Mutating an antibody Fv against a CBS domain-containing protein

The target is a CBS domain-containing protein from Candidatus Marinimicrobia.

Target sequence: MSHDPVDDELKQMDENADQLDHKIEVSVTLGDPIRALKLQKSVIVDPGTSIAEVTDSMSRESVGCALVENNGKLVGIFTERDIMRKILGRGYDHQKVKVGDYMTPNPESLHLDDPIAFALNRMSVGGFRHVALVDRHEKPIGFVSVRDIVDYIVDFYDTTIFNLPPEPLREGWKSQEGA

Starting Fv, numbered sequentially along each chain: VH: QVQLVQSGAEVKKPGSSVKVSCKASGGDSEGVQIGWVRQAPGQGLEWVGSVWLSSGFANYARKFQGRVTITADKSSNIAYMELTSLRFEDTAVYYCARREFYYDYERGESSYPADVVWGQGTTVTVSS VL: QSALTQPPSASGSPGQSVTISCTGTYNDIRKYDYVSWYQQHAGKVPKLMIFEDNKRPSGVPDRFSGSKSGNTASLTVSGLQAEDEADYYCSSSLNPFRDRVFGGGTKLTVL

Predicted structure:
Amino acid sequence: MSHDPVDDELKQMDENADQLDHKIEVSVTLGDPIRALKLQKSVIVDPGTSIAEVTDSMSRESVGCALVENNGKLVGIFTERDIMRKILGRGYDHQKVKVGDYMTPNPESLHLDDPIAFALNRMSVGGFRHVALVDRHEKPIGFVSVRDIVDYIVDFYDTTIFNLPPEPLREGWKSQEGA
Amino acid sequence: QVQLVQSGAEVKKPGSSVKVSCKASGGDSEGVQIGWVRQAPGQGLEWVGSVWLSSGFANYARKFQGRVTITADKSSNIAYMELTSLRFEDTAVYYCARREFYYDYERGESSYPADVVWGQGTTVTVSS
Amino acid sequence: QSALTQPPSASGSPGQSVTISCTGTYNDIRKYDYVSWYQQHAGKVPKLMIFEDNKRPSGVPDRFSGSKSGNTASLTVSGLQAEDEADYYCSSSLNPFRDRVFGGGTKLTVL
């Protein structure tokens, strides 16, 4: 009885690359705390801040949302989606209308110690791309975006990507189906 | 002045389970991970798994996956490690270790722990 | 087998310097997060001696130093003293928020 060691190793690789192993690794990664992410700088404003000023700040910081704080507590979130849905094309004077009138009030929030999966759940169920973060006193400290989570997952699996065999030119997207 | 106090020594039969507790006193629970490390007689340190005190979310070393459950009670700052289907080679001193991560808001990321606090260890002996 | 390899023993005479290595077995140690070093006297709990590759916690003598270059991290104990006789472990991880890996340990003997 002769076993080709290459054949045995390939069989073990196929079994280890089973869909179950992949799902377990993703599930464990999403159980990591939000503090494991590298988060973008946040834009935090008060409710009396004009839409012009908020949008300028969001653009300058290259972020998709601003958090609204009143008396040291999170009271709202204002996003690019809000700009598109509530502001653009309405004829408003953006220097006069206030973010407090167009924000999403009392948004759901999370803490740095919450699992990343909670942020994804909020984003999926609520259709949001951003989730506010607060400290134990409900003071806004930042937000989690879909991009932050994707960047974390990509960095975590970077070693796996480097160890993949070269893909055939026209079958690269077929290889993802087998992954 | 943070201290970790573990439950007392256990003698168990093969195939049974053991649950070790680790109480953290004098510290916060935010950003705190309780790791579990074991050391068999005359052997080195071996990571078992960990839990975040705030969320209760746990991670397990691959070797222990399926046999270990690590939990946390945020209100009491107690972490637990339960190991099932005990074998003779599970005889070891089981330590808990506390690591505290701080968030650096200017960098937008966590700092790594500058200190580690160890519990006194819990001897688990598996014998028939 | 540990993913971090240490020599099983090291020795030196009082006043000498001894270096203990820690090398990545399966992954380049450069892919690992910061290396920590622990000292353990017989019957005692481990004590953190070096963190973040080369930093000392408060109360650790400056004769303990750490470094990392290439695929190897090193703990150097200079001015060796009798109380330095202990087991030494390196530790690191691929994901510092989840798990740790320990080297197999090095028994340091002071001759």

All structures and binding effects described here are inferred by computation, and none has been measured.

Trial 1. Heavy-chain G108F, in CDR-H3, is predicted to be harmless, with no clear benefit. The glycine makes a backbone-to-backbone hydrogen bond with target L39. Phenylalanine keeps that bond and lays its ring against target L39 and K41, while the pose shifts and light-chain N95 meets target F156. A ring seems to fit here without adding much, and the starting design remains the parent sequence.

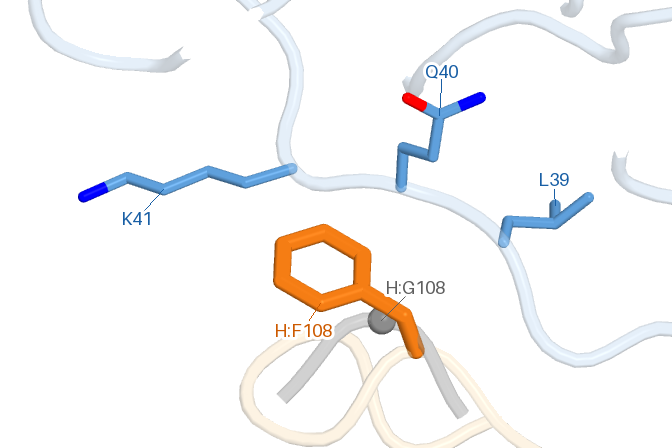
Heavy-chain G108F, with the old side chain in gray, the new one in orange and target L39, Q40 and K41 in blue. Dashes in these pictures mark polar contacts in a single prediction; only those that persist from model to model count as bonds in the text.

Trial 2. Heavy-chain F101W, also in CDR-H3, leaves computed binding about the same. Although the pose moves, both residues hydrogen-bond to target R35 through their backbone. Such a bond needs no particular ring, which may be why a larger one makes little difference. The mutation is not kept.

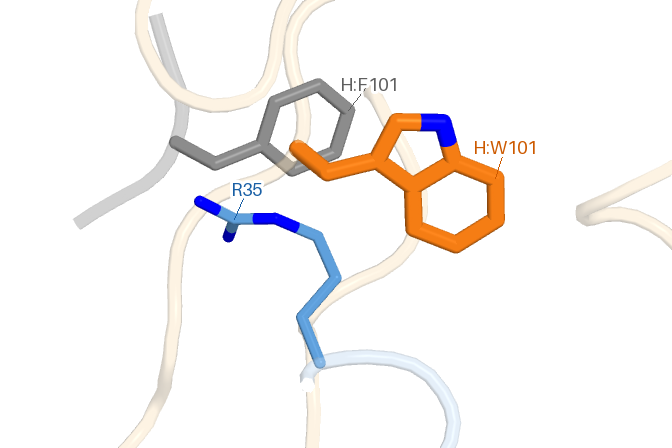
Heavy-chain F101W beside target R35.

Trial 3. Heavy-chain F57W/light-chain R98P is predicted to destabilize the complex greatly. In CDR-L3, R98 rests against target V28 and F156, hydrogen-bonds to T29 and forms a salt bridge with D32; proline keeps none of this. In CDR-H2, tryptophan retains the phenylalanine's contact with target G31 and adds a hydrogen bond to its backbone. The Fv shifts, bringing light-chain P96 onto target A36 and light-chain F97 onto target D32. The lost arginine is the likelier cause, though the pair does not isolate it.

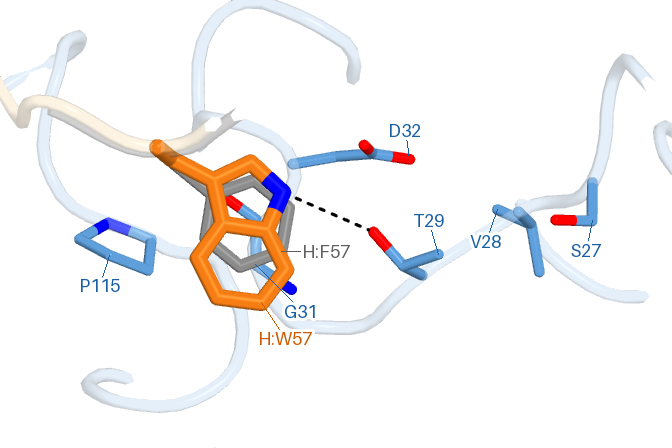
Heavy-chain F57W near target G31, D32 and P115.

Trial 4. With light-chain R98N alone, computed binding goes down sharply. Asparagine is short and neutral, and it only grazes target D32, giving up the arginine's salt bridge, hydrogen bond and packing. In the altered pose, new heavy-chain contacts with target D113, P115 and R136 do not compensate. Polarity alone is apparently no substitute for arginine's reach and charge.

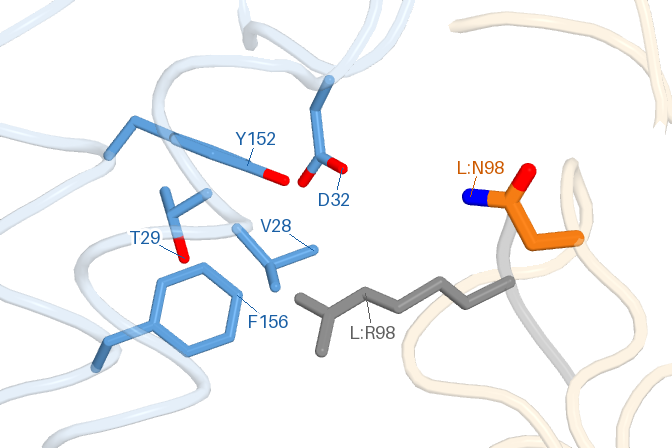
Light-chain R98N with target V28, T29, D32 and F156.

Trial 5. Heavy-chain F57L/Y103K is expected to reduce affinity. Leucine extends the contact at position 57 from target G31 to D32, P33 and P115. In CDR-H3, Y103 lies against target R35, L39 and L112; lysine still touches L39 and L112 but trades the packing on R35 for hydrogen bonds to the backbone of R35 and L37. The pose also shifts. Replacing a ring with a positive charge beside an arginine may be costly, but either mutation could be responsible.

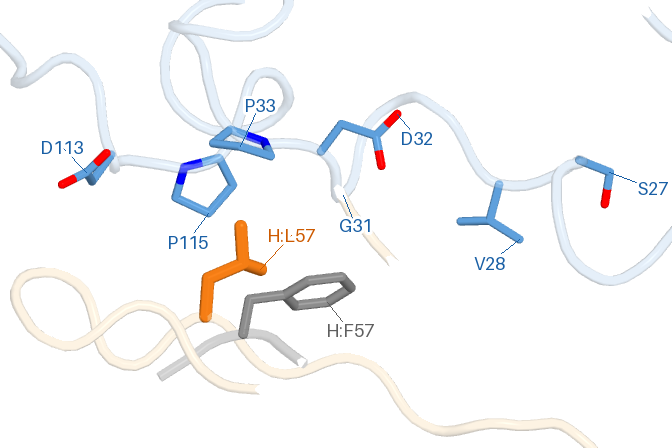
Heavy-chain F57L among target G31, D32, P33 and P115.

Trial 6. Heavy-chain Y105V is predicted to be roughly neutral. This CDR-H3 tyrosine leans on the hydrophobic target residues L112 and I141, whereas valine, in a shifted pose, makes no lasting contact. The ring's packing therefore looks dispensable, at least with valine in its place. The parent sequence keeps the tyrosine.

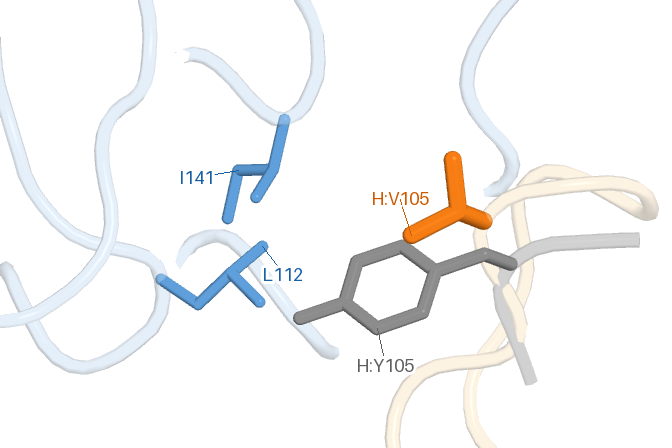
Heavy-chain Y105V with target L112 and I141.

Trial 7. Light-chain R98L is predicted to be very harmful. Leucine could in principle mimic the arginine's nonpolar contact with target V28 and F156, but its side chain cannot hydrogen-bond to T29 or pair with D32. The variant cannot be placed reliably on the target, so this explanation rests on chemistry alone.

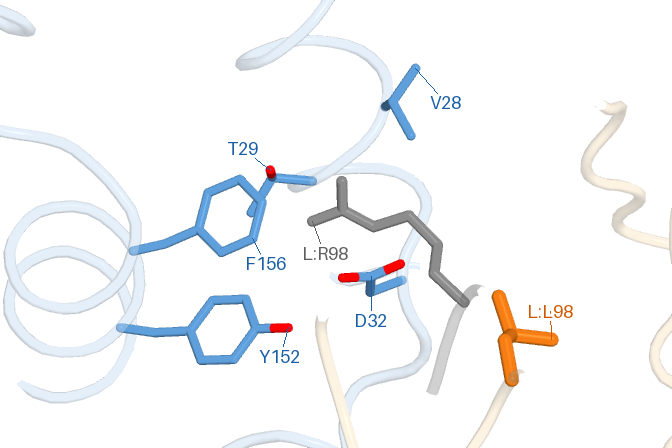
Light-chain R98L with target V28, T29, D32 and F156.

Trial 8. Heavy-chain Y105N is expected to reduce affinity substantially. The tyrosine's contacts with target L112 and I141 disappear, and the Fv resettles with light-chain F97 against target P33 and R35. Valine gives up the same contacts without penalty, so their loss does not explain the result. Perhaps this part of the loop needs a hydrophobic residue, or asparagine favors a different loop shape.

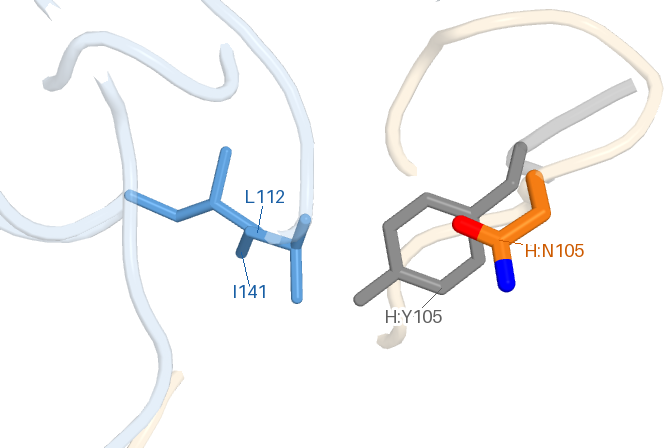
Heavy-chain Y105N with target L112 and I141.

Trial 9. For heavy-chain S55I/light-chain R98Y, computed binding goes down steeply. In the parent sequence, S55 in CDR-H2 touches target P115, and R98 pairs with target D32. No dependable pose emerges for the variant, leaving its contacts unknown. The outcome matches the other arginine replacements and says little about isoleucine itself.

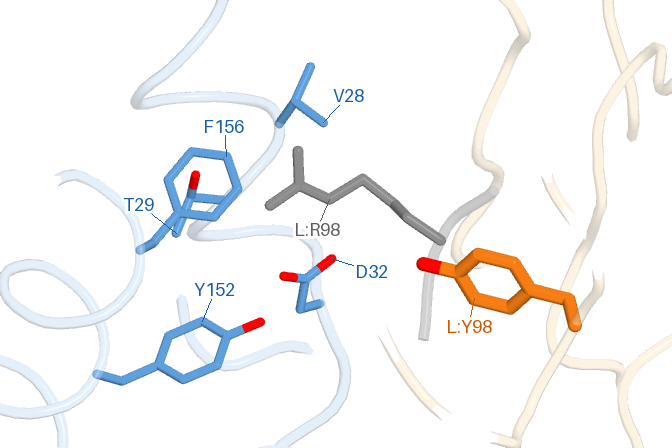
Light-chain R98Y, laid onto the earlier design's pose, with target V28, T29, D32 and F156.

Trial 10. Heavy-chain F57I/light-chain I29N is predicted to be helpful. Isoleucine keeps the phenylalanine's contact with target G31 and also reaches P115, a nonpolar surface that plausibly suits a branched aliphatic side chain. At light-chain position 29, in CDR-L1, neither residue touches the target consistently in this comparison. The gain cannot be assigned to either mutation alone, and both enter the new parent sequence.

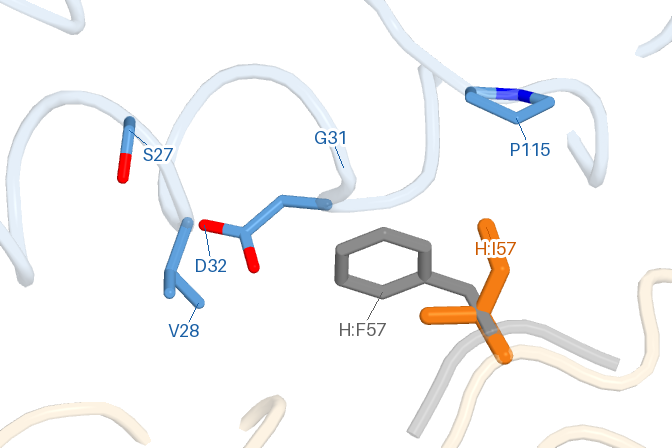
Heavy-chain F57I near target G31, D32 and P115.

Trial 11. Heavy-chain Y103W is expected to enhance affinity. Tryptophan sits against target R35, L39 and L112, just as tyrosine does, so no new partner accounts for the gain. Its broader ring may cover the leucines and the long arginine side chain more fully. The mutation is carried forward into the parent sequence.

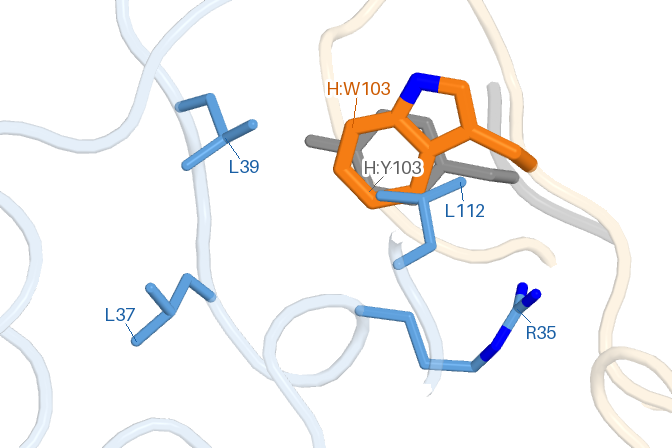
Heavy-chain Y103W with target R35, L37, L39 and L112.

Trial 12. Heavy-chain E30F/W103L is predicted to destabilize the complex severely. In the current parent sequence, E30 in CDR-H1 forms a salt bridge with target R136, which phenylalanine replaces with simple packing. Leucine at 103 holds target L39 and L112 but loses R35, which heavy-chain W52 now touches. Both the missing charge pair and the smaller side chain could contribute.

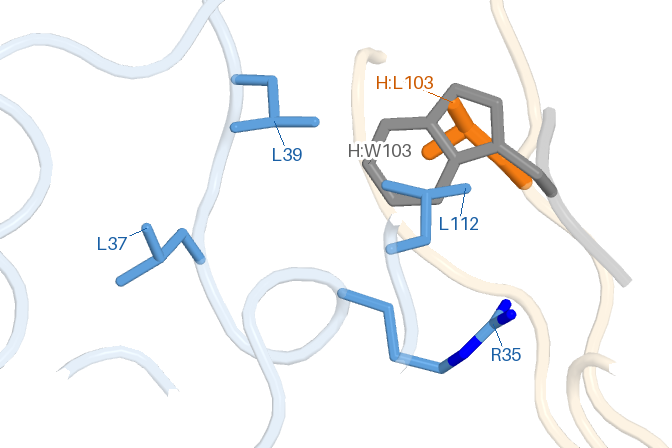
Heavy-chain W103L with target R35, L37, L39 and L112.

Trial 13. Heavy-chain S54K/F101K is predicted to be strongly harmful. S54, in CDR-H2, sits against target D113 and hydrogen-bonds to it, while the backbone of F101 bonds to target R35. The variant has no trustworthy pose to inspect. Lysine might be too long for the serine's place despite the nearby acid, or it might be repelled by target R35 at position 101.

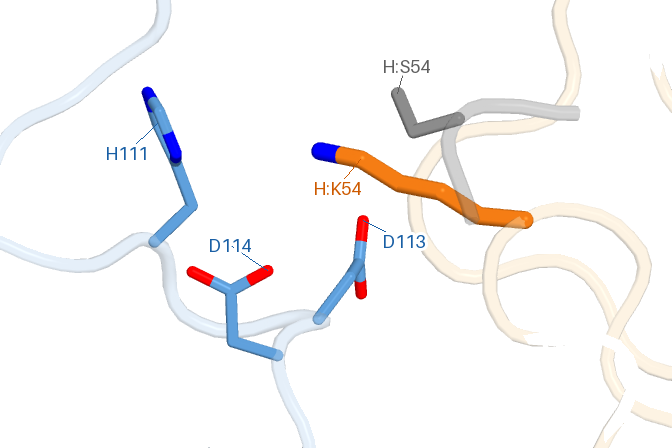
Heavy-chain S54K with target H111, D113 and D114.

Trial 14. Heavy-chain W103V makes computed binding go down markedly. Valine still meets target R35 and L112 but no longer reaches L39. As a single mutation, this shows that the position matters in its own right, and it suggests that hydrophobicity is not enough without the size to span the patch.

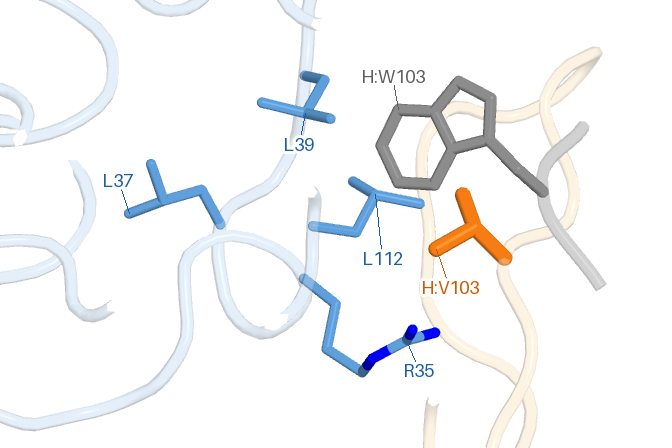
Heavy-chain W103V with target R35, L37, L39 and L112.

Trial 15. Heavy-chain S54N/light-chain R98Y is expected to reduce affinity greatly. Asparagine preserves the serine's hydrogen bond to target D113, though not its packing. Tyrosine lies against target V28 and F156 but lacks the arginine's hydrogen bond to T29 and salt bridge with D32. Nonpolar contact seems unable to replace those polar links, although the asparagine may share the blame.

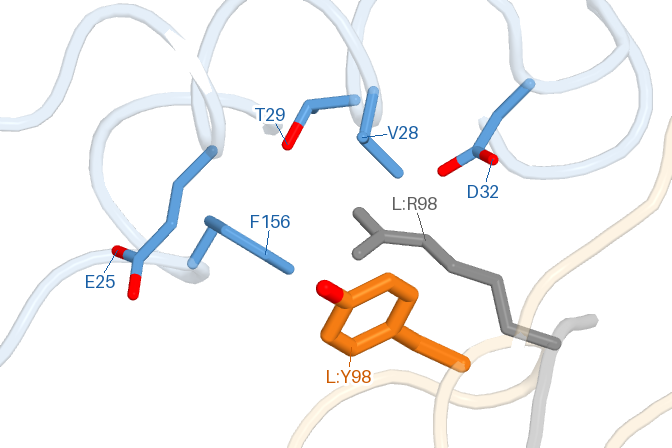
Light-chain R98Y with target V28, T29, D32 and F156.

Trial 16. Heavy-chain L53P, in CDR-H2, has essentially no effect on computed binding. Neither leucine nor proline engages the target steadily. Elsewhere, heavy-chain S55 gains contact with target P115 and heavy-chain R62 forms a salt bridge with target D21, while heavy-chain F101 loses its backbone bond to target R35. These changes may offset each other, and the parent sequence stays as it is.

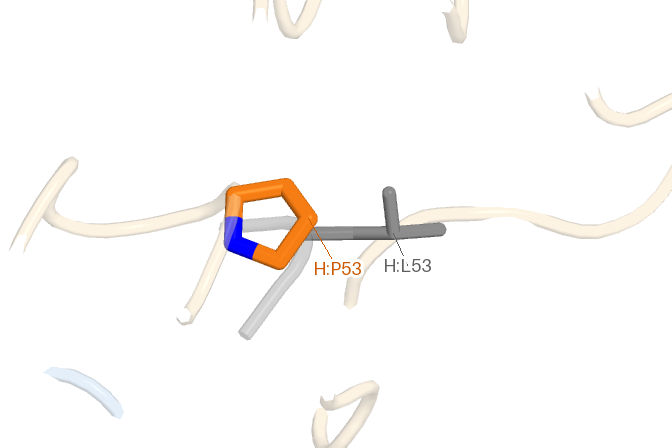
Heavy-chain L53P, with no target residue close enough to be drawn.

The best design overall carries heavy-chain F57I/Y103W and light-chain I29N. Its interface is modelled with confidence, and it is predicted to bind better than the starting Fv.

Final sequence: VH: QVQLVQSGAEVKKPGSSVKVSCKASGGDSEGVQIGWVRQAPGQGLEWVGSVWLSSGIANYARKFQGRVTITADKSSNIAYMELTSLRFEDTAVYYCARREFYWDYERGESSYPADVVWGQGTTVTVSS VL: QSALTQPPSASGSPGQSVTISCTGTYNDNRKYDYVSWYQQHAGKVPKLMIFEDNKRPSGVPDRFSGSKSGNTASLTVSGLQAEDEADYYCSSSLNPFRDRVFGGGTKLTVL

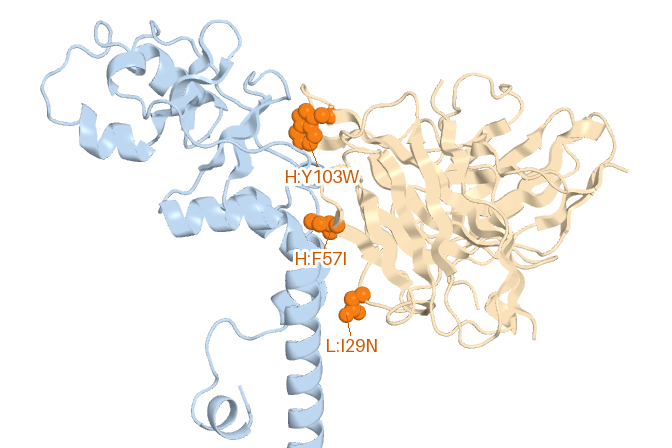
The whole final complex, with the target in pale blue, the binder in pale orange and the side chains that differ from the start as orange spheres.

Against this target, the predictions most clearly favor arginine at light-chain 98 and a large aromatic residue at heavy-chain 103. The arginine combines a salt bridge to target D32, a hydrogen bond to T29 and packing on V28, and every variant without it fares far worse. At heavy-chain 103, tryptophan does best of the residues tried, spanning target R35, L39 and L112.

The predictions also favor heavy-chain I57, against target G31 and P115, together with light-chain N29, which touches target T159 in the final model. Heavy-chain 105 accepts tyrosine or valine, but not asparagine. Keeping heavy-chain S54 beside target D113 and heavy-chain E30 beside target R136 looks prudent, though that evidence comes only from paired mutations. Extra bulk brings no predicted gain at heavy-chain 101 or 108, which hydrogen-bond through their backbones. The changes most consistently disfavored are removing the arginine that faces target D32 and giving up the aromatic ring at heavy-chain 103.